Interviewer: The target is a DUF4136 domain-containing protein from Zoogloea sp.

Target sequence: MLILTTASSAACTGSQDENFDTFFARFSTSMSFALSRMPPVVPSSRVVDGKDEPVTVQTRTSRAEFRRAGTLESQMRRNGLKAQKVRESATVVEVVIVRPDTDWQVSYSFGLKARCWYLRRIDDPSL

Starting minibinder: GEEEVEREFRAAFEELMKHPAAASSDPLILSEFNADVRKALFRIMKKHGLTRGEFDALKARFHELRAARLA

Co-folded model of the target and the binder:
């Protein structure tokens, strides 16, 4: 029996994302666009209490969980957050969402694939 | 008790603020600095059996004092 995967069914032909800033603005404001630019499950991490020090644990963020949190723009506006690019190359951009004057932050890592940007990881080092 | 926590907190604040990273506007450098702050305050929390709320209060106070120092 031949099983065909339908992942990436809509190729990124008509909506190339060569400019990351334009991509990120759309990603941040449109839930449907954001969901189209992420896998069903995004590899993630968070920090928990360890015995003697904070410990990073690997976890998962589903599209449903992402949708439930609301768009990044709405979260940033609601909570007074700011986005900052912290690493940028031709194919990888890391954006950190921070609450100013606190240590609250969450990192969103994006990768370029077939001329479109996709969310690759969500990392929350906030304890 | 509380006097020892205050002394250790103030010592940690002064030591961490000596690092050039404490005054940086570079998000990558600040992210690493903030991780060091969390580690230092976590050690104080564990040593003295502070609650999560008390730990959060130390973190908030640290960043309030940092902002005031840099103003």
């Amino acid at each position: 029996m031949l099983i065909l995967t339908t992942a990436s069914s809509a190729a990124c032909t008509g909506s190339q994302d060569e400019n990351f800033d334009t991509f990120f603005a759309r990603f941040s404001t449109s839930m449907s666009f954001a969901l189209s630019r992420m896998p069903p499950v995004v590899p993630s991490s968070r920090v928990v209490d360890g015995k003697d020090e904070p410990v990073t644990v690997q976890t998962r963020t589903s599209r449903a969980e992402f949708r439930r949190a609301g768009t990044l723009e709405s979260q940033m506006r609601r909570n007074g957050l700011k986005a900052q690019k912290v690493r940028e190359s031709a194919t990888v951009v890391e954006v950190v969402i921070v609450r100013p004057d606190t240590d609250w932050q969450v990192s969103y890592s994006f990768g370029l694939k077939a001329r479109c940007w996709y969310l690759r990881r969500i990392d929350d080092p906030s304890l | 008790g509380e006097e020892e926590v205050e002394r250790e907190f103030r010592a940690a604040f002064e030591e961490l603020m000596k690092h050039p990273a404490a005054a940086s506007s570079d998000p990558l450098i600040l992210s690493e600095f903030n991780a060091d702050v969390r580690k230092a305050l976590f050690r104080i929390m564990k040593k003295h059996g502070l609650t999560r709320g008390e730990f959060d209060a130390l973190k908030a106070r640290f960043h309030e004092l940092r902002a005031a120092r840099l103003a």

Designer: Every structure and binding effect discussed here is a computed prediction, not a measurement.

Interviewer: Would glutamine in place of Arg38, in the binder's second helix, tighten or loosen the grip on the target?

Designer: Tighten it greatly, the predictions say. Arginine forms a salt bridge with the target's Asp103. Glutamine gives that up, hydrogen bonds to the backbone of the target's Pro125 and Leu127, and rests against Ser126 and Leu127. Its shorter, neutral amide seems well suited to that exposed backbone. This design becomes the incumbent.

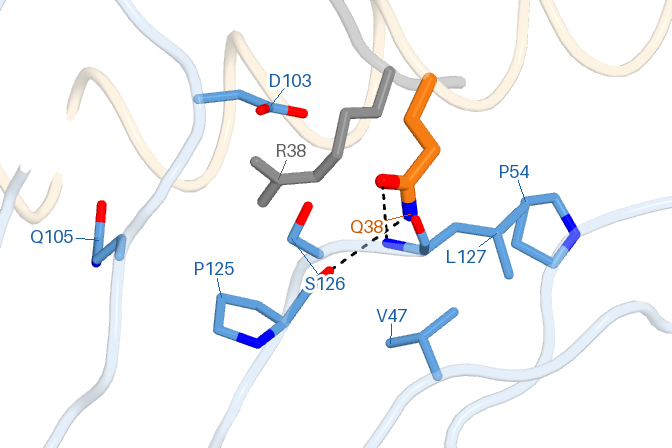
Glutamine (orange) in place of Arg38 (gray), with target residues in blue, including Asp103, Pro125 and Leu127. Here and below, any dashes link polar atoms that lie close in one sampled model; only those that persist from model to model count as bonds in the text.

Interviewer: Is a design with isoleucine in place of Pro27, in the same helix, predicted to bind more strongly?

Designer: No, it appears comparable, so the incumbent stays. Proline already lies against the target's strand residues Gln84, Val86 and Val96. Isoleucine also reaches Val98, but the binder's Lys59 loses its hydrogen bond to the target's Leu127 backbone, perhaps offsetting the gain.

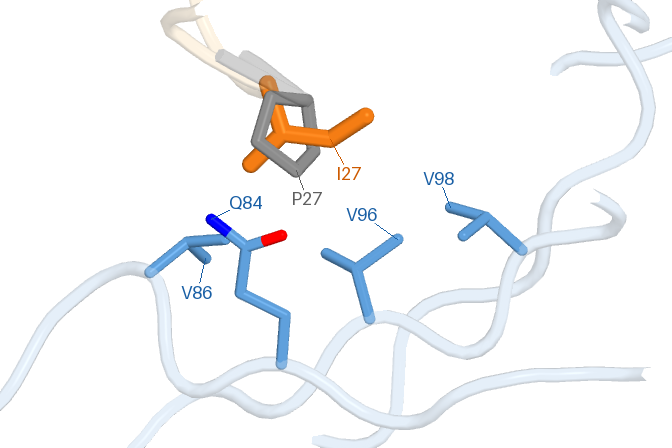
Isoleucine in place of Pro27, beside the target's Gln84, Val86, Val96 and Val98.

Interviewer: With glutamine in place of Phe42 and, in the third helix, arginine in place of Lys59, does the binder retain less affinity than the incumbent?

Designer: Yes, far less is predicted, and the binder has no reliable placement. Phe42, in the second helix, had covered the target's Asp49, Asp52, Glu53 and Pro54, while Lys59 paired with Asp103. Losing the broad ring may matter, but I cannot separate the mutations.

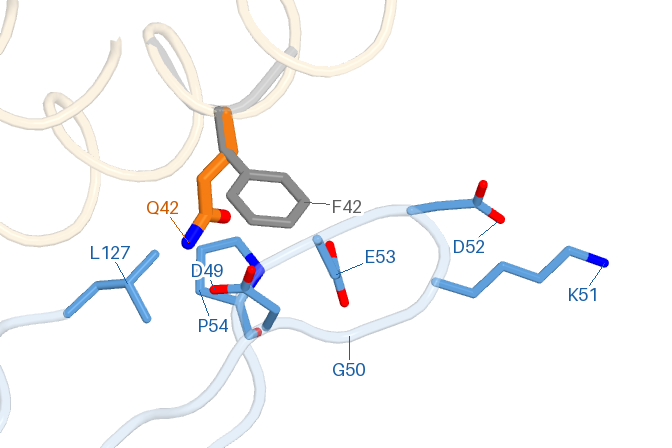
Glutamine in place of Phe42, overlaid on the earlier design's pose near the target's Asp49, Glu53 and Pro54.

Interviewer: What would phenylalanine in place of both Leu28 and Ser31, in the second helix, do to the grip?

Designer: Loosen it sharply, as modelled. Phe31 engages the target's Val96 and Gln105, where serine made little contact. But Leu28 had nestled against the target's Val86 and Arg87, and Phe28 only grazes Val86. The binder's Pro27 also loses Val86, so the added bulk may unseat this end of the helix.

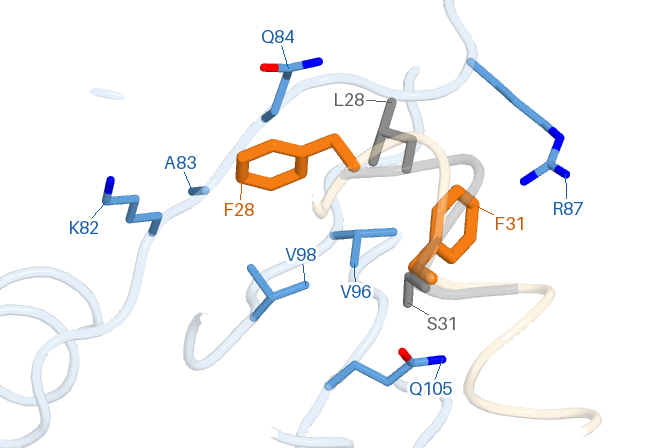
Phenylalanine in place of Leu28 and Ser31, with the old binder overlaid on the new pose near the target's Arg87, Val96 and Gln105.

Interviewer: Do glutamine in place of Arg10 and arginine in place of Ser31 give stronger predicted binding?

Designer: Yes, it appears stronger, and both mutations carry forward. Position 10, in the first helix, has no lasting target contact either way. Arg31 reaches a salt bridge with the target's Glu94, hydrogen bonds to Gln105 and leans on Pro125, despite the like charge of nearby Arg87. That makes it the likelier contributor, though the pair changes together.

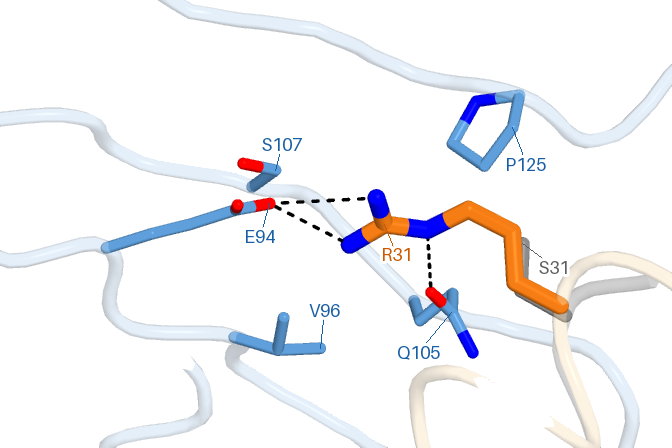
Arginine in place of Ser31, near the target's Glu94, Gln105 and Pro125.

Interviewer: Does threonine in place of Lys59 leave less affinity than the incumbent has?

Designer: Yes, less is predicted. Lysine bridges to the target's Asp103 and hydrogen bonds to its Leu127 backbone. Threonine, short and uncharged, only brushes Asp103, and the binder's Gln38 loses its own bond to Leu127. Reach and positive charge both seem useful here.

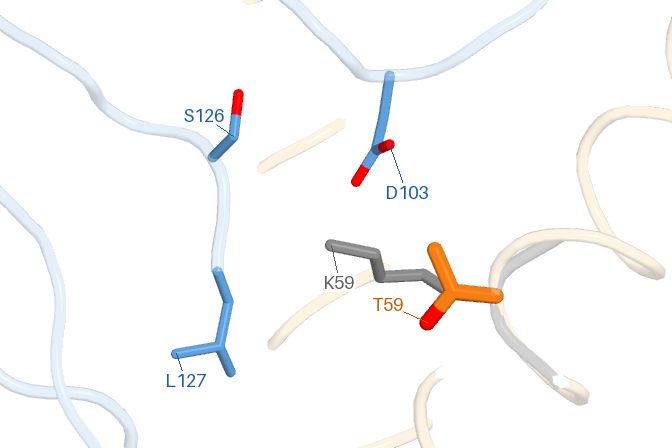
Threonine in place of Lys59, near the target's Asp103 and Leu127.

Interviewer: Would tryptophan in place of Phe33 and tyrosine in place of His63 tighten or loosen the grip?

Designer: Tighten it, by prediction, giving a new incumbent. Neither residue at 33, in the second helix, keeps steady contact with the target. In the third helix, histidine touches the target's Thr102 and Asp103, and the larger tyrosine ring extends along that loop to Asp101. The binder's Pro27 gains contacts with Val96, Val98 and Gln105, while its Gln38 loses the bond to Leu127 and Phe42 leaves that residue. Better loop coverage may help, but the credit belongs to the pair.

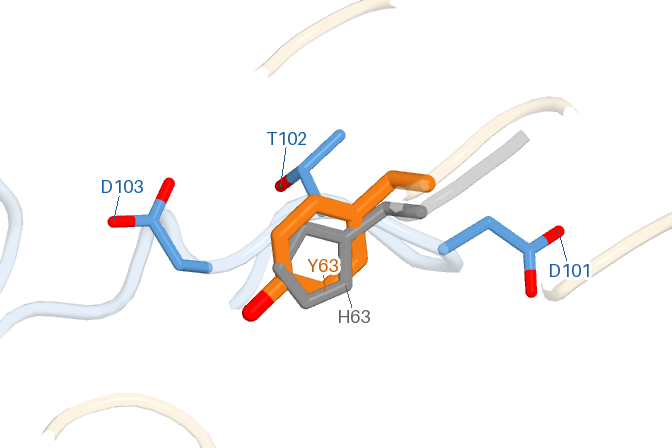
Tyrosine in place of His63, beside the target's Asp101, Thr102 and Asp103.

Interviewer: Is binding predicted to be stronger with proline in place of Lys59?

Designer: No, it appears far weaker. Lysine's links to the target's Asp103 and Leu127 vanish, as does a salt bridge from the binder's Arg66 to the target's Asp101. Proline lacks a backbone hydrogen to donate, so it may also distort the third helix.

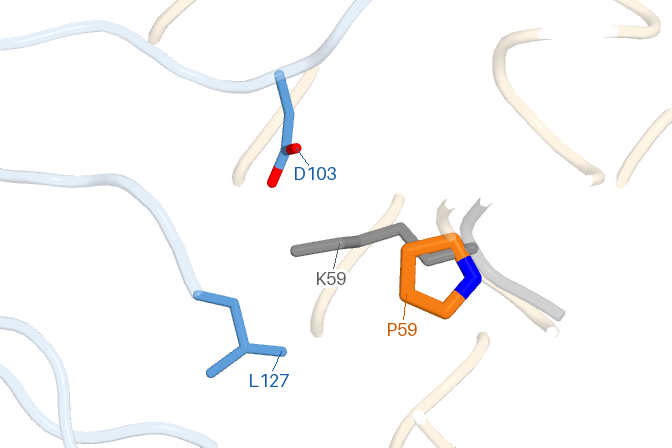
Proline in place of Lys59, near the target's Asp103 and Leu127.

Interviewer: Is affinity lower with lysine in place of Arg52 and arginine in place of Tyr63, both in the third helix?

Designer: Yes, far lower in the predictions. Lys52 keeps the charge but loses the salt bridge to the target's Asp49. Arg63 touches only Thr102 of the loop that tyrosine covered. Either loss could matter, and positive charge alone seems insufficient, even beside these acidic residues.

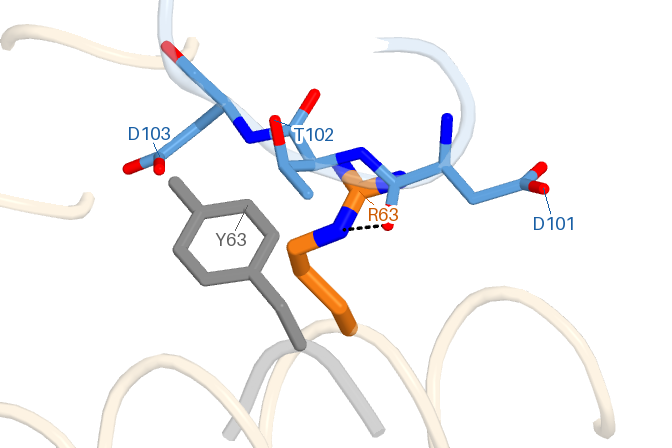
Arginine in place of Tyr63, beside the target's Asp101, Thr102 and Asp103.

Interviewer: Would arginine in place of Lys39, in the second helix, tighten or loosen the grip?

Designer: Neither, likely, as modelled. Lysine skims the target's Pro54, and arginine skims Pro54 and Glu53 without forming a salt bridge. The position looks peripheral, and the incumbent keeps lysine.

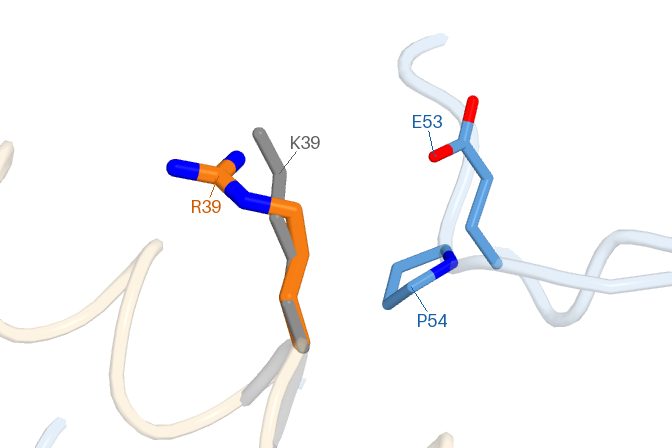
Arginine in place of Lys39, near the target's Glu53 and Pro54.

Interviewer: Does the binder hold more strongly with arginine in place of Gln38 and tyrosine in place of Phe42?

Designer: No, it is predicted to bind more weakly. Gln38 by now hydrogen bonds to the target's Asp103 and Pro125 backbone and lies against Leu127. Arginine keeps the Pro125 bond and restores the Asp103 salt bridge, but leaves Leu127. Tyr42 adds a hydrogen bond to the target's Gly50 backbone and touches Leu127 but loses Asp49, and the binder's Pro27 slips off Val96 and Val98. The result fits the earlier preference for glutamine, though tyrosine may share the cost.

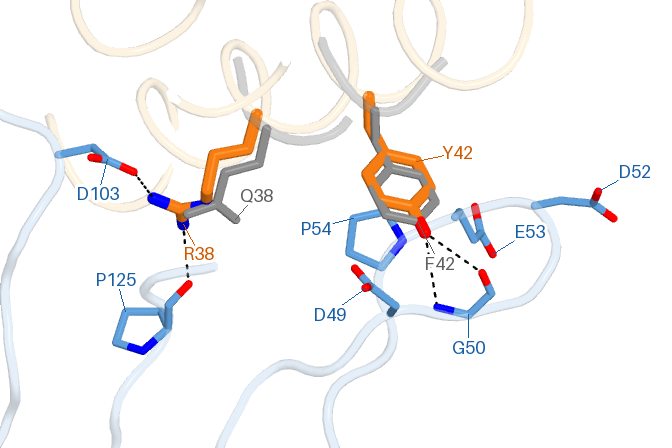
Arginine in place of Gln38 and tyrosine in place of Phe42, near the target's Gly50, Pro54, Asp103 and Pro125.

Interviewer: With proline in place of Phe42 and leucine in place of Tyr63, is less affinity retained?

Designer: Yes, far less is expected, and the predictions settle on no dependable arrangement. Both rings that covered target loops are gone, and proline may disrupt the second helix. Their separate effects are unknown.

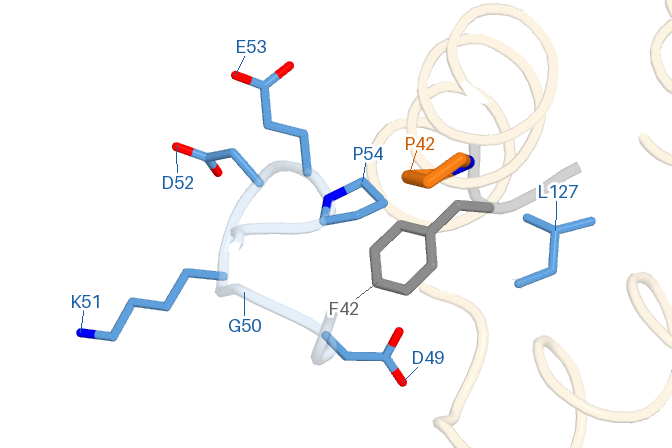
Proline in place of Phe42, with the target's Asp49, Asp52, Glu53 and Pro54.

Interviewer: Would phenylalanine in place of Arg31 tighten or loosen the grip?

Designer: Loosen it, by prediction. The ring still meets the target's Pro125 but cannot replace the salt bridge to Glu94 or the hydrogen bond to Gln105. The binder's Pro27 also loses its backbone bond to Gln105. Arginine's polar tip appears to matter.

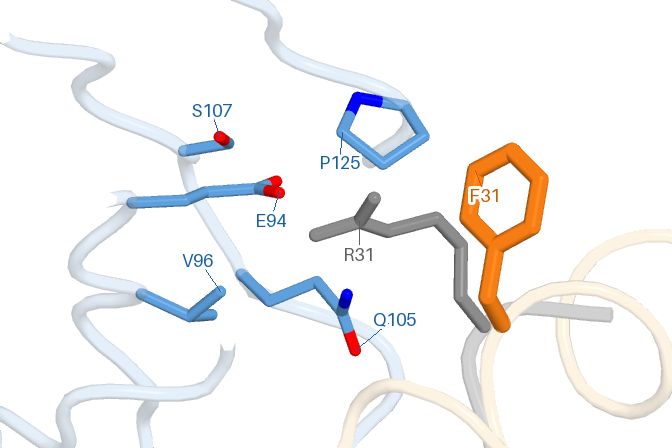
Phenylalanine in place of Arg31, near the target's Glu94, Gln105 and Pro125.

Interviewer: Is the design with tyrosine in place of Gln38 predicted to bind more strongly?

Designer: No, it appears weaker. Tyrosine trades the bonds to the target's Asp103 and Pro125 for one to Asp49, and lies against Pro54 and Leu127. The binder's Phe42 loses Asp49, Glu53 and Pro54, suggesting that the two rings compete for space.

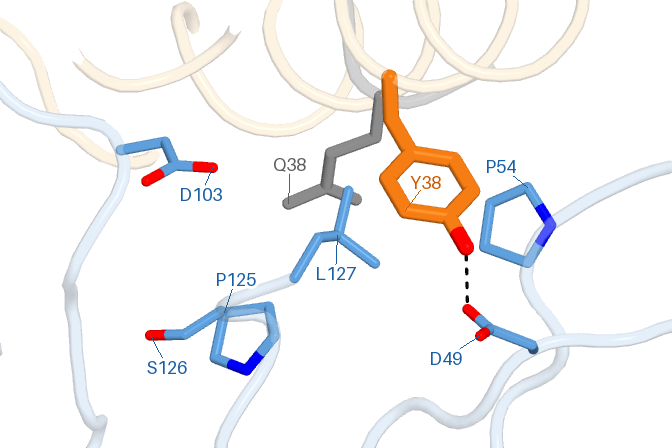
Tyrosine in place of Gln38, near the target's Asp49, Pro54 and Leu127.

Interviewer: Does tyrosine in place of Arg31 retain less affinity than the incumbent?

Designer: Yes, less is predicted. Like phenylalanine, it keeps only the contact with the target's Pro125. Its hydroxyl recovers neither Glu94 nor Gln105, which again points to a long, positively charged side chain.

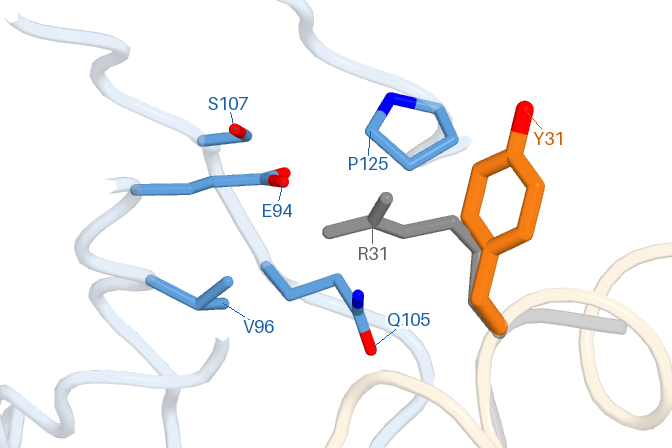
Tyrosine in place of Arg31, near the target's Glu94, Gln105 and Pro125.

Interviewer: How would arginine in place of Gln38 and histidine in place of Phe42 affect the grip?

Designer: They are predicted to loosen it. Arg38 again pairs with the target's Asp103 but leaves Leu127. His42 hydrogen bonds to the target's Asp49 and keeps Glu53 and Pro54, but loses Asp52. The binder's Lys46 gains a salt bridge to Asp49 while its Arg52 loses one. The new polar contacts apparently fail to compensate, though neither mutation can be singled out.

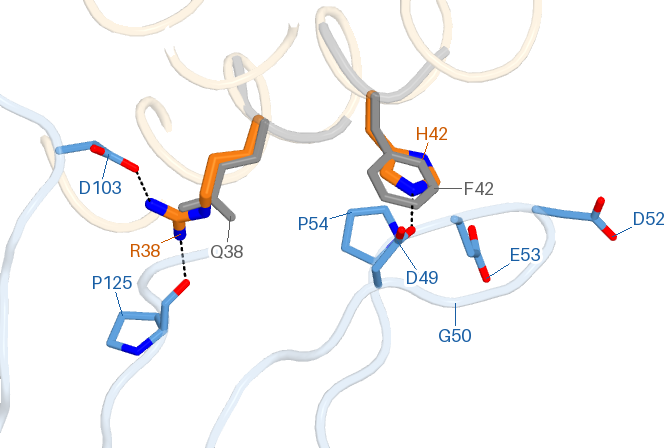
Arginine in place of Gln38 and histidine in place of Phe42, near the target's Asp49, Pro54, Asp103 and Pro125.

Interviewer: Which design is best overall?

Designer: The incumbent carrying Gln10, Arg31, Trp33, Gln38 and Tyr63. It is predicted to bind far better than the start, with a confidently modelled interface.

Final sequence: GEEEVEREFQAAFEELMKHPAAASSDPLILREWNADVQKALFRIMKKHGLTRGEFDALKARFYELRAARLA

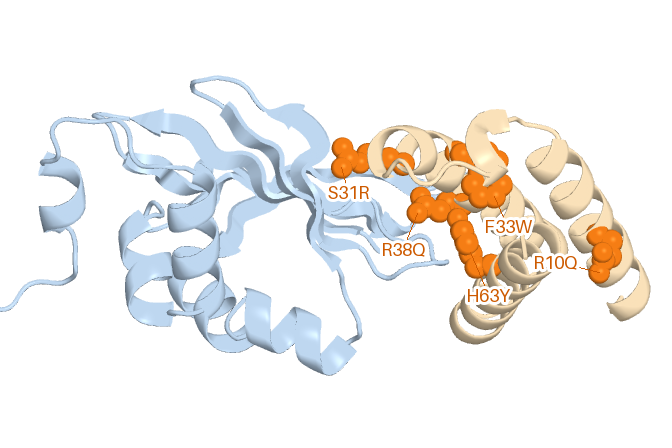
The whole final complex, with the target pale blue, the binder pale orange and the side chains that differ from the start as orange spheres.

Interviewer: What does this target want from a binder?

Designer: On the binder's second helix, the predictions favor modest hydrophobic residues at 27 and 28 against the target's strands around Val86, arginine at 31 for Glu94 and Gln105, and glutamine at 38 between Asp103 and the Pro125 backbone. Every design replacing Phe42, which covers the stretch from Asp49 to Pro54, fares worse, though always alongside another mutation.

On the third helix, they favor lysine at 59 for the target's Asp103 and Leu127, and designs with tyrosine at 63 along the Asp101 to Asp103 loop. Arg52 and Arg66 supply salt bridges to the target's Asp49 and Asp101.

They argue against aromatic rings replacing Arg31 or Gln38, threonine or proline at 59, and adding positive charge merely because an acidic residue is near. What seems to count is a side chain that reaches its partners without displacing its neighbors.